Mutational analysis of an antibody Fv designed against porphobilinogen deaminase

The starting design was a 226-residue antibody Fv that sat against a largely β-stranded surface of porphobilinogen deaminase from Gammaproteobacteria. The target sequence may represent a single domain of the enzyme.

Target: MRVTAERALNKHLNGGCQVPIACYAVLEGENLWLRGLVGDPDGGNLLTAEVRGPQRDATALGIQVAEELLEKGAGAILQKVYGEAGPQ

Starting design: VH: QVQLKQSGPGLVQPSQSLSITCTVSGFSLTKYGVHWVRQSPGKGLEWLGVIWHDGLTSYNTPFTSRLSINKDNSKSQVFFKMNSLQSNDTAIYYCARDDTPSGGTFTYWGQGTLVTVSA VL: DILLTQSPVILSVSPGERVSFSCRASQSVALFLHWYQQRTNGSPRLLIKYASQLLDGIPSRFSGSGSGTDFTLSINSVESEDIADYYCQQDMNSTLTFGAGTKLELK

Backbone model:
């Protein structure tokens, strides 16, 4: 279940990209505590999101953390990493 | 403005129960968890447990048999109860709000309640 | 439980000196290591989250570094109001633990 939640988080955010994302899952009996961290590659800012929920919902929990990171601005970091540098 | 204000006794007899009320303002108990941490000269800072935004609780293993945390969301109050106190339970007891609904960092703390268990 | 070992127990420095506080975890805590200041008769005050993220309102002379098992809190020019105890805390797992603290005093 931990690996499933971490994979869902990465898939939702990355789509196969190289965004500096770390994810951590902890089992708490029948529950799962999932955290995601997205660091600005230029340093300084660290976006964080987390959730607790039933282990059987691991995929949904992964997506929930990913959506929270996007709401906090992970999309801008993704664009910075994915966005082609302008004319260079 | 986030605040946590603690009630509390000073002196407790051995084997008696401790009750502390943490009254919160500036946030909703349906959005944030409240943790309890104590500080003693011998053991330093020690995490005791949490009541989460949804009312579920988690307790540090040594305290599971004698610690009970409850809340009343409408009154903005969290209730800490610990049974069977001994002299080594003498400490300052704090309530603290987590910084996220599910995390364990604490920007906001109560003022602390000194609890002395007579020898 | 994850043991956090802080060293030294006491730091004695002159005003204006750089000082560093060490926290070593018994196992990796990734970036889930946080630093608190506690002045005499005060509640703990969170200074740094996630090893290096300075909270709003904390003076820029404070900084943190490290990941995994070895972490450092630094004050680049100690002031008299920095006299306090300093604690590290981890939330890598569900059982939160604190270090035993380092006392900062001025010579």
């Amino acid at each position: 279940m931990r690996v499933t939640a971490e994979r869902a988080l990465n898939k939702h955010l990355n789509g196969g990209c190289q965004v500096p994302i770390a994810c951590y899952a902890v089992l708490e009996g029948e529950n799962l505590w999932l955290r995601g961290l997205v660091g600005d590659p230029d340093g300084g800012n660290l976006l964080t999101a987390e959730v607790r929920g039933p282990q059987r919902d691991a995929t949904a929990l992964g997506i929930q953390v990913a959506e929270e990171l996007l709401e906090k601005g992970a999309g801008a970091i993704l664009q910075k990493v994915y966005g082609e540098a302008g004319p260079q | 403005q986030v605040q946590l204000k603690q009630s509390g006794p000073g002196l407790v007899q051995p084997s008696q129960s401790l009750s502390i009320t943490c009254t919160v303002s500036g946030f909703s108990l349906t959005k944030y968890g409240v943790h309890w941490v104590r500080q003693s000269p011998g053991k330093g800072l020690e995490w005791l447990g949490v009541i989460w935004h949804d009312g579920l609780t988690s307790y540090n293993t040594p305290f599971t048999s004698r610690l009970s945390i409850n809340k009343d969301n409408s009154k903005s109050q969290v209730f800490f109860k610990m049974n069977s106190l001994q002299s080594n339970d003498t400490a300052i007891y704090y309530c603290a709000r987590d910084d996220t609904p599910s995390g364990g960092t604490f920007t906001y703390w109560g003022q602390g309640t000194l609890v002395t268990v007579s020898a | 439980d994850i043991l956090l070992t802080q060293s030294p127990v006491i730091l004695s420095v002159s005003p204006g000196e750089r000082v560093s506080f060490s926290c070593r975890a018994s196992q990796s805590v990734a970036l889930f290591l946080h630093w608190y200041q506690q002045r005499t008769n005060g509640s703990p005050r969170l200074l740094i989250k996630y090893a290096s993220q300075l909270l709003d309102g904390i003076p820029s002379r404070f900084s943190g570094s490290g990941s995994g098992t070895d972490f450092t809190l630094s004050i680049n020019s100690v002031e008299s109001e920095d006299i306090a105890d300093y604690y590290c805390q981890q939330d890598m797992n569900s059982t939160l633990t604190f270090g035993a603290g380092t006392k900062l005093e001025l010579k």

Every structure, and every gain, loss or lack of change described here, was estimated by computation rather than measured. Residues are numbered sequentially along each chain, with those of the antibody marked heavy or light.

The light chain covered the more hydrophobic part of the site. In CDR-L1, light A30 lay against target Y24, light L31 against target L37, and light F32 against both of these and target R35. In CDR-L2, light Y50 covered target L46 and T48, and light Q53 also met L46. In CDR-L3, light D91 formed a salt bridge with target R35, light D91 and M92 made backbone hydrogen bonds to that arginine, and light S94 hydrogen-bonded to target E28. Heavy W52 in CDR-H2 rested on target R52. In CDR-H3, heavy T100 hydrogen-bonded to target E50, and heavy S102 made backbone hydrogen bonds to target W33 and R52. Each variant was built on and compared with the best design so far, termed the baseline.

Heavy S102Q and T105Y were evaluated together, and the resulting Fv was predicted to bind about as tightly as the baseline. The glutamine retained the serine's packing against target E50 and R52 and its backbone hydrogen bond to R52, but not the bond to W33. Neither residue at heavy position 105 made a sustained contact. The starting design remained the baseline.

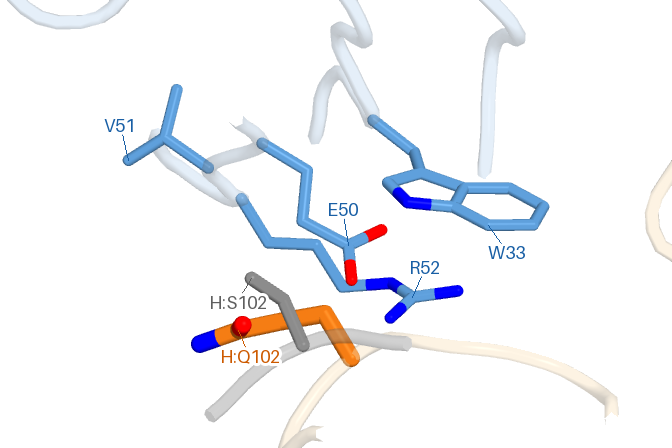
Heavy S102Q beside target W33, E50, V51 and R52, with the old side chain in gray, the new one in orange and target residues in blue. Each close-up shows one of several predicted models, with close polar atoms joined by dashes; some don't hold up in repeat predictions, and the text doesn't count them.

The combination of heavy G103Y and light F32W seemed to hurt predicted binding severely and was discarded. The glycine had only grazed target W33 and E50, whereas the phenylalanine had been seated against Y24, R35 and L37. The variant could not be placed reliably on the target. Both mutations added bulk, so crowding was plausible, but neither could be blamed individually.

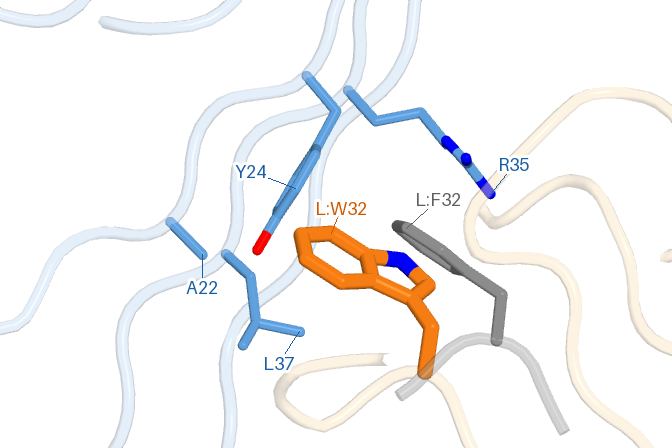
Light F32W with target A22, Y24, R35 and L37.

Taken as a pair, light D91Y and S94P gave a variant expected to bind about as tightly as the baseline. The tyrosine gave up the salt bridge to target R35, kept the backbone hydrogen bond and packed against W33. The proline lost the hydrogen bond to target E28 but lay against V26 and E28. Heavy S102 also lost its backbone hydrogen bonds and its packing on target E50. New nonpolar contact may have offset these losses, and the pair was not retained.

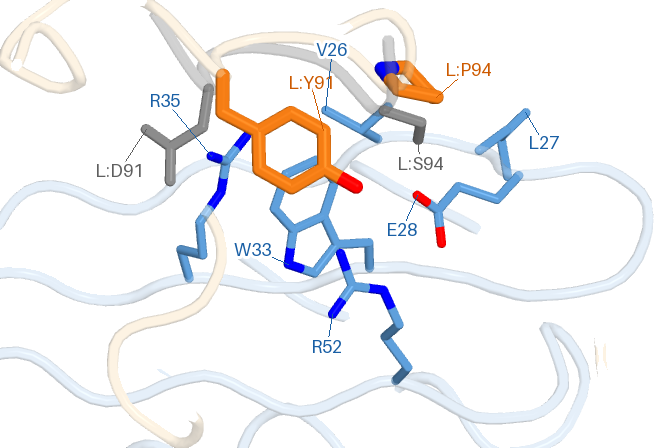
Light D91Y and S94P near target V26, E28, W33 and R35.

Relative to the baseline, light L31G seemed to strongly disfavor formation of the modelled complex and was rejected. The leucine had rested on target L37, and with glycine no dependable binding geometry emerged. Removing the side chain may have cost hydrophobic contact, made CDR-L1 more flexible next to light F32, or both.

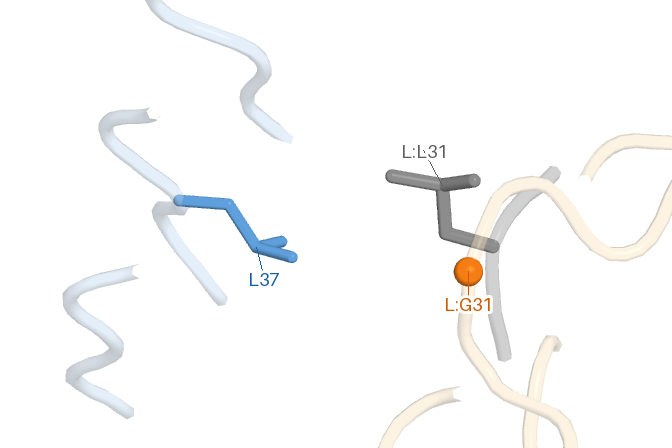
Light L31G and target L37.

When light L31V was evaluated, the result was a binder about as tight as the baseline in the prediction. The shorter valine only brushed target L37, which suggested that full packing there was dispensable and that glycine had suffered from flexibility or from having no side chain at all. Leucine was kept.

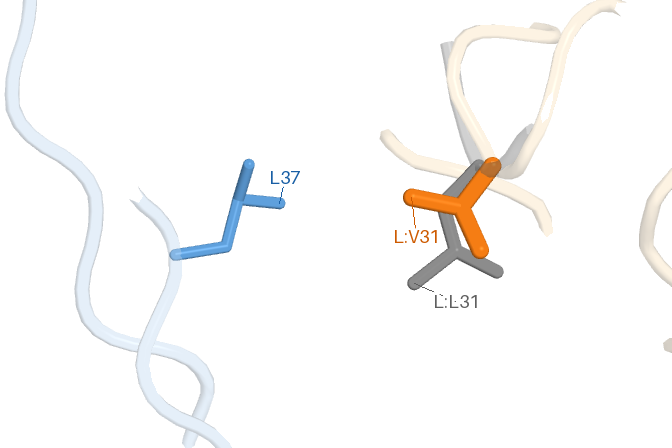
Light L31V and target L37.

The heavy L56N and G104S changes seemed to help predicted binding, and both entered the baseline. Heavy position 56 in CDR-H2 stayed in marginal contact with target N31. In CDR-H3, where the glycine had made no sustained contact, heavy S104 packed against target W33 and hydrogen-bonded to R52. Heavy T100 switched its hydrogen bond from target E50 to R52, light L31 reached target L46, and light D91 met target W33. Heavy S102 lost its bond to target W33 and its packing on E50. The contacts made the serine the likelier contributor, although it was not tested alone.

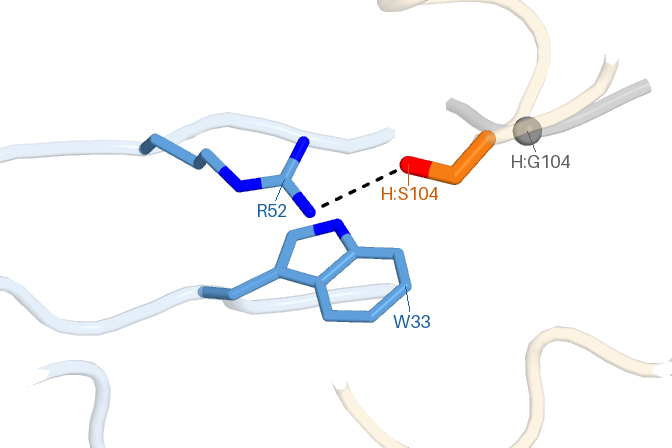
Heavy G104S with target W33 and R52.

Taken alone, heavy S102D appeared likely to match the new baseline in predicted affinity. The serine had by then been making a backbone hydrogen bond to target E50, whereas the aspartate only skimmed E50 and K72. Heavy T100 regained its hydrogen bond to target E50, perhaps in compensation. The baseline was unchanged.

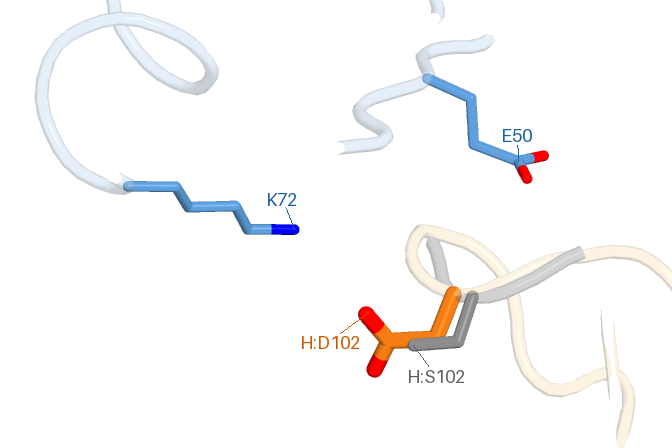
Heavy S102D with target E50 and K72.

Compared with the baseline, heavy P101L was computed to disfavor complex formation and was dropped. The proline had scarcely contacted target E50, and the leucine was similarly peripheral to E50 and E68. However, neighboring heavy T100 lost its packing on target E50 and its hydrogen bond to R52. Because proline restricts the backbone, it may have served to hold CDR-H3 in shape.

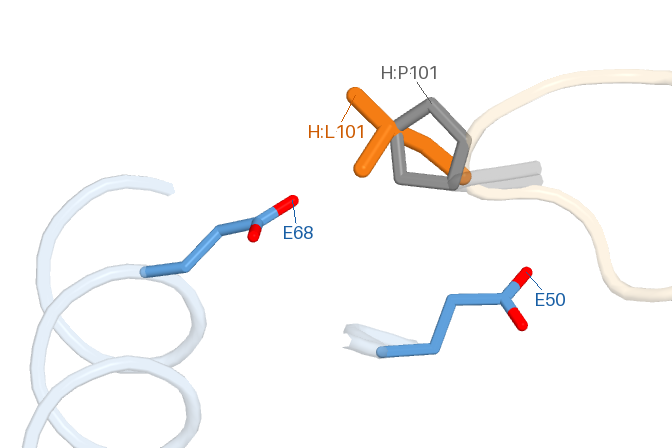
Heavy P101L with target E50 and E68.

Light F32H was evaluated next and yielded a far looser predicted binder than the baseline. The phenylalanine had spanned target Y24, R35 and L37, and the histidine variant had no well-defined placement. A smaller, more polar ring was probably a poor partner for the tyrosine, the leucine and the aliphatic stem of the arginine. Phenylalanine was retained.

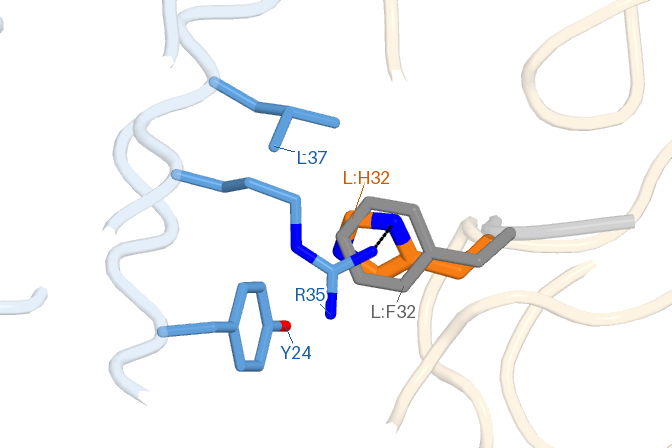
Light F32H with target Y24, R35 and L37.

The heavy D54N and G103A changes appeared to hurt modelled binding and were not kept. Heavy position 54 remained at the fringe of target N31, and the alanine preserved the glycine's backbone hydrogen bond to target E50. The contacts did not explain the decline. Both variants replacing heavy G103 had fared worse, but each carried a second mutation.

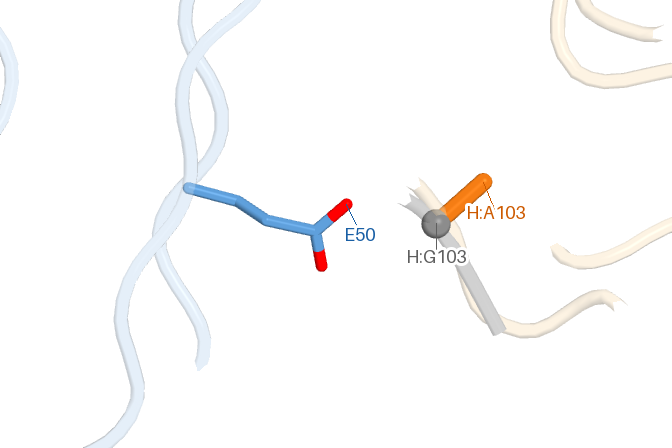
Heavy G103A and target E50.

On its own, heavy D98S gave a variant expected to bind more tightly than the baseline, and it was carried forward. The aspartate had made only glancing contact with target R52, and the serine made no lasting contact. Further along CDR-H3, heavy T100 exchanged its packing on target E50 and its bond to R52 for a hydrogen bond to E50. Heavy S102 gained a backbone hydrogen bond to target R52, while heavy G103 lost its own to E50. The benefit was therefore probably indirect, arising from a repositioned loop.

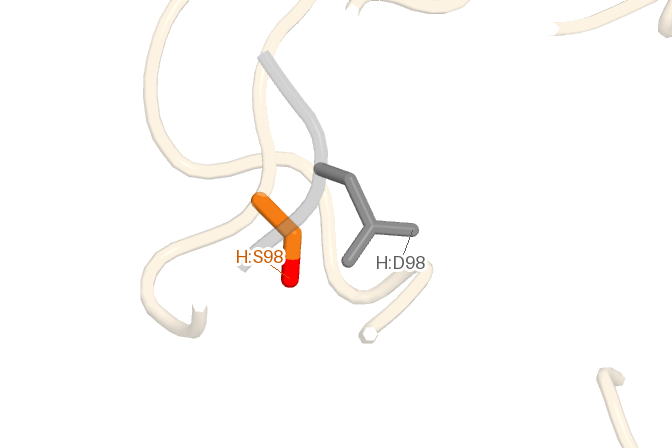
Heavy D98S, with the earlier binder superimposed on the new pose and no target residue near enough to be drawn.

Relative to that baseline, heavy D99E, S102D and T105V together seemed to favor formation of the modelled complex, and all three were adopted. Heavy positions 99 and 105 had no persistent target contact before or after. Heavy D102 kept the serine's packing and backbone hydrogen bond with target R52, and added packing on V51 and a hydrogen bond to the R52 backbone. A carboxylate is a good acceptor for a backbone amide, which may have contributed. However, heavy S102D alone had been neutral earlier, so any benefit from it presumably depended on heavy D98S or the accompanying mutations.

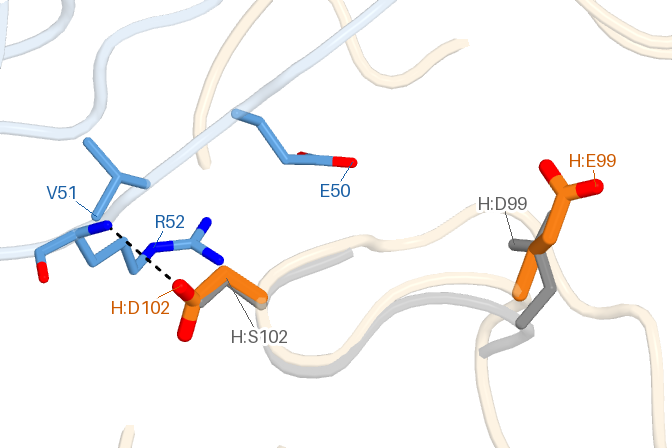
Heavy S102D and D99E with target E50, V51 and R52.

Evaluation of heavy N56T gave a binder predicted to be about as tight as the baseline. The asparagine's faint contact with target N31 disappeared without evident cost, suggesting that it contributed little. The mutation was not adopted.

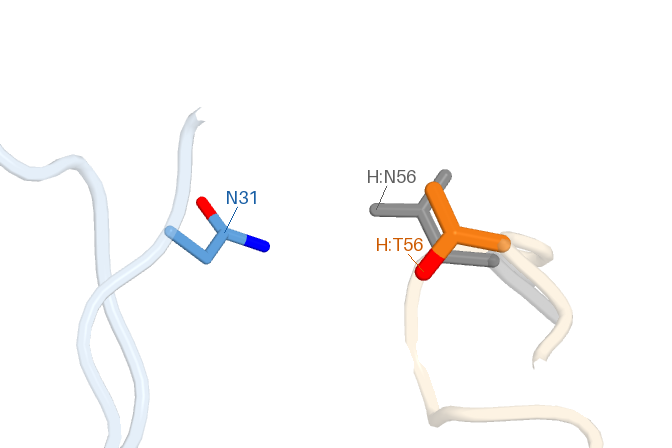
Heavy N56T and target N31.

Combining heavy W52S with light F32I and N93V seemed to hurt predicted binding greatly, and the variant was rejected. Previously, heavy W52 had rested on target R52, light F32 had covered target Y24, R35 and L37, and light N93 had grazed target W33. No reliable arrangement of the complex was obtained. Loss of aromatic packing in both chains was a plausible cause, although the individual effects were unresolved.

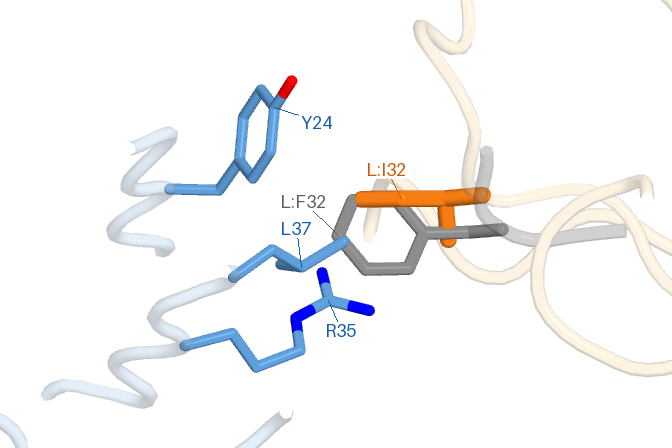
Light F32I with target Y24, R35 and L37.

Taken alone in the updated background, light L31V was again expected to bind about as tightly as the baseline. The leucine now packed against both target L37 and L46, and the valine only just reached either. This supported the inference that a smaller aliphatic side chain sufficed here. Leucine stayed in place.

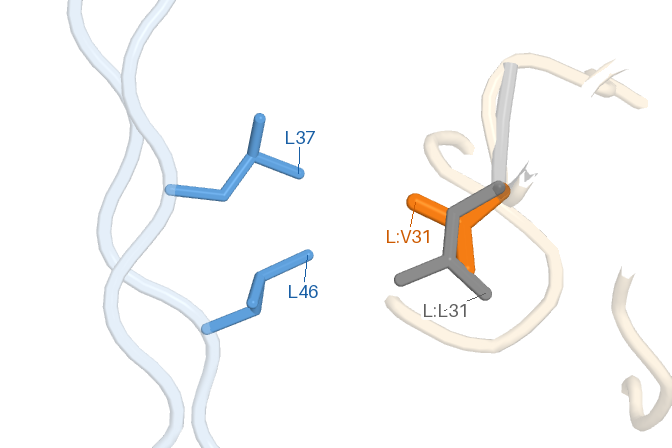
Light L31V with target L37 and L46.

Against the baseline, heavy N56I seemed to leave computed complex formation essentially unaffected and was not retained. Like the asparagine, the isoleucine lay at the margin of target N31. The similar results for asparagine, threonine and isoleucine suggested that this position had little preference for polar or hydrophobic residues.

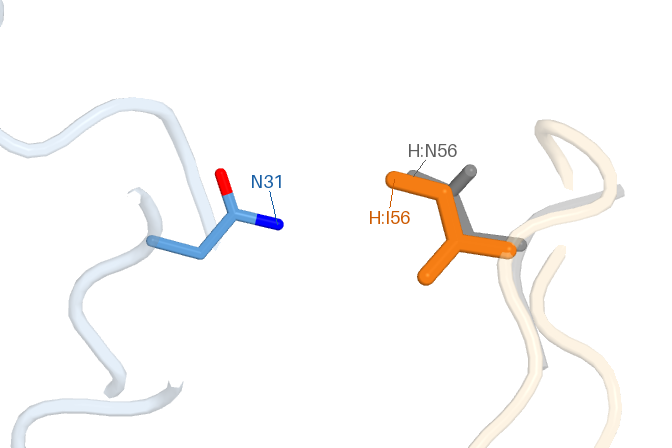
Heavy N56I and target N31.

Light F32L, D91R and N93D were evaluated together, and the resulting Fv was predicted to bind far more loosely than the baseline. The leucine still met target Y24 and L37 but no longer R35. The arginine kept the packing on target W33 and the backbone hydrogen bond to R35, but formed its salt bridge with E28 instead. Light D93 brushed target V26, W33 and R35, where the asparagine had brushed only W33. Elsewhere, light S94 lost its hydrogen bond to target E28, and heavy D102 lost the bond from its backbone to target R52. Removing both the ring and the counter-charge from target R35, while placing a positive charge nearby, may have caused the decline. The variant was discarded.

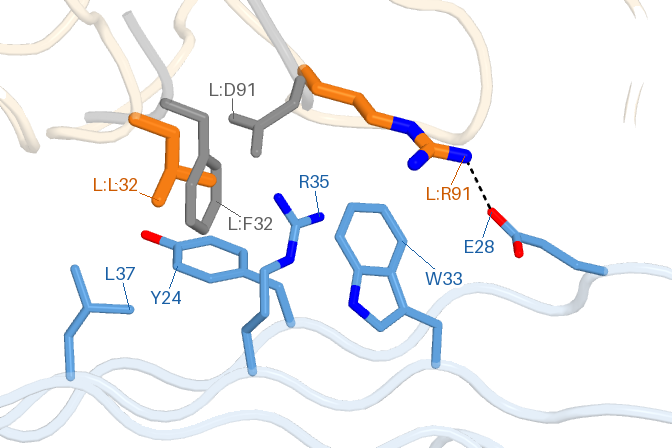
Light F32L and D91R with target Y24, E28, W33, R35 and L37.

The best design overall carried heavy L56N, D98S, D99E, S102D, G104S and T105V, with an unchanged light chain. Its predicted binding was far better than that of the starting design, and its interface was modelled with moderate confidence.

Final design: VH: QVQLKQSGPGLVQPSQSLSITCTVSGFSLTKYGVHWVRQSPGKGLEWLGVIWHDGNTSYNTPFTSRLSINKDNSKSQVFFKMNSLQSNDTAIYYCARSETPDGSVFTYWGQGTLVTVSA VL: DILLTQSPVILSVSPGERVSFSCRASQSVALFLHWYQQRTNGSPRLLIKYASQLLDGIPSRFSGSGSGTDFTLSINSVESEDIADYYCQQDMNSTLTFGAGTKLELK

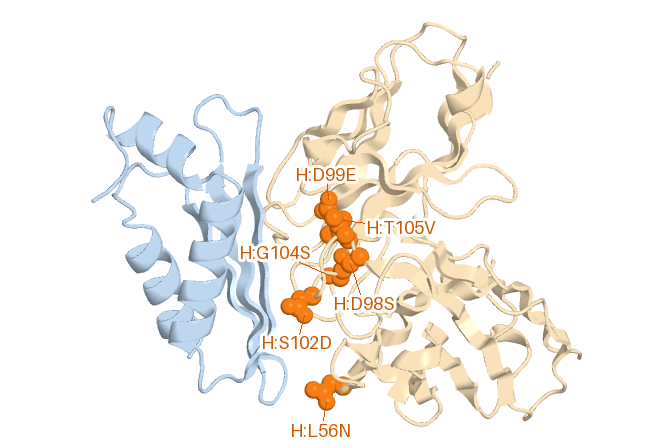
The whole final complex, with the target in pale blue, the binder in pale orange and side chains that differ from the start as orange spheres.

On this target, the predictions favored hydrophobic cover over Y24, L37 and L46, combined with polar partners for E28, R35, E50 and R52. In the light chain, this meant phenylalanine at position 32 and an aliphatic residue, leucine or valine, at position 31. Light Y50 and Q53 covered target L46 but were never varied. Light D91 and S94 paired with target R35 and E28, although tyrosine and proline together were a comparable alternative.

In the heavy chain, the favored design placed W52 against target R52, the T100 hydroxyl near target E50, and D102 along target V51 and R52. Every predicted improvement included a CDR-H3 mutation, and the preference for serine at heavy position 98 and proline at 101 suggested that loop shape mattered alongside direct contact. Serine at heavy position 104 accompanied a gain, though it was not among the principal final contacts, and heavy position 56 was permissive. The predictions argued against replacing light F32, putting glycine at light position 31 or putting leucine at heavy position 101. On the weaker evidence of combined mutations, they also argued against enlarging heavy G103, removing heavy W52 or placing a positive charge beside target R35.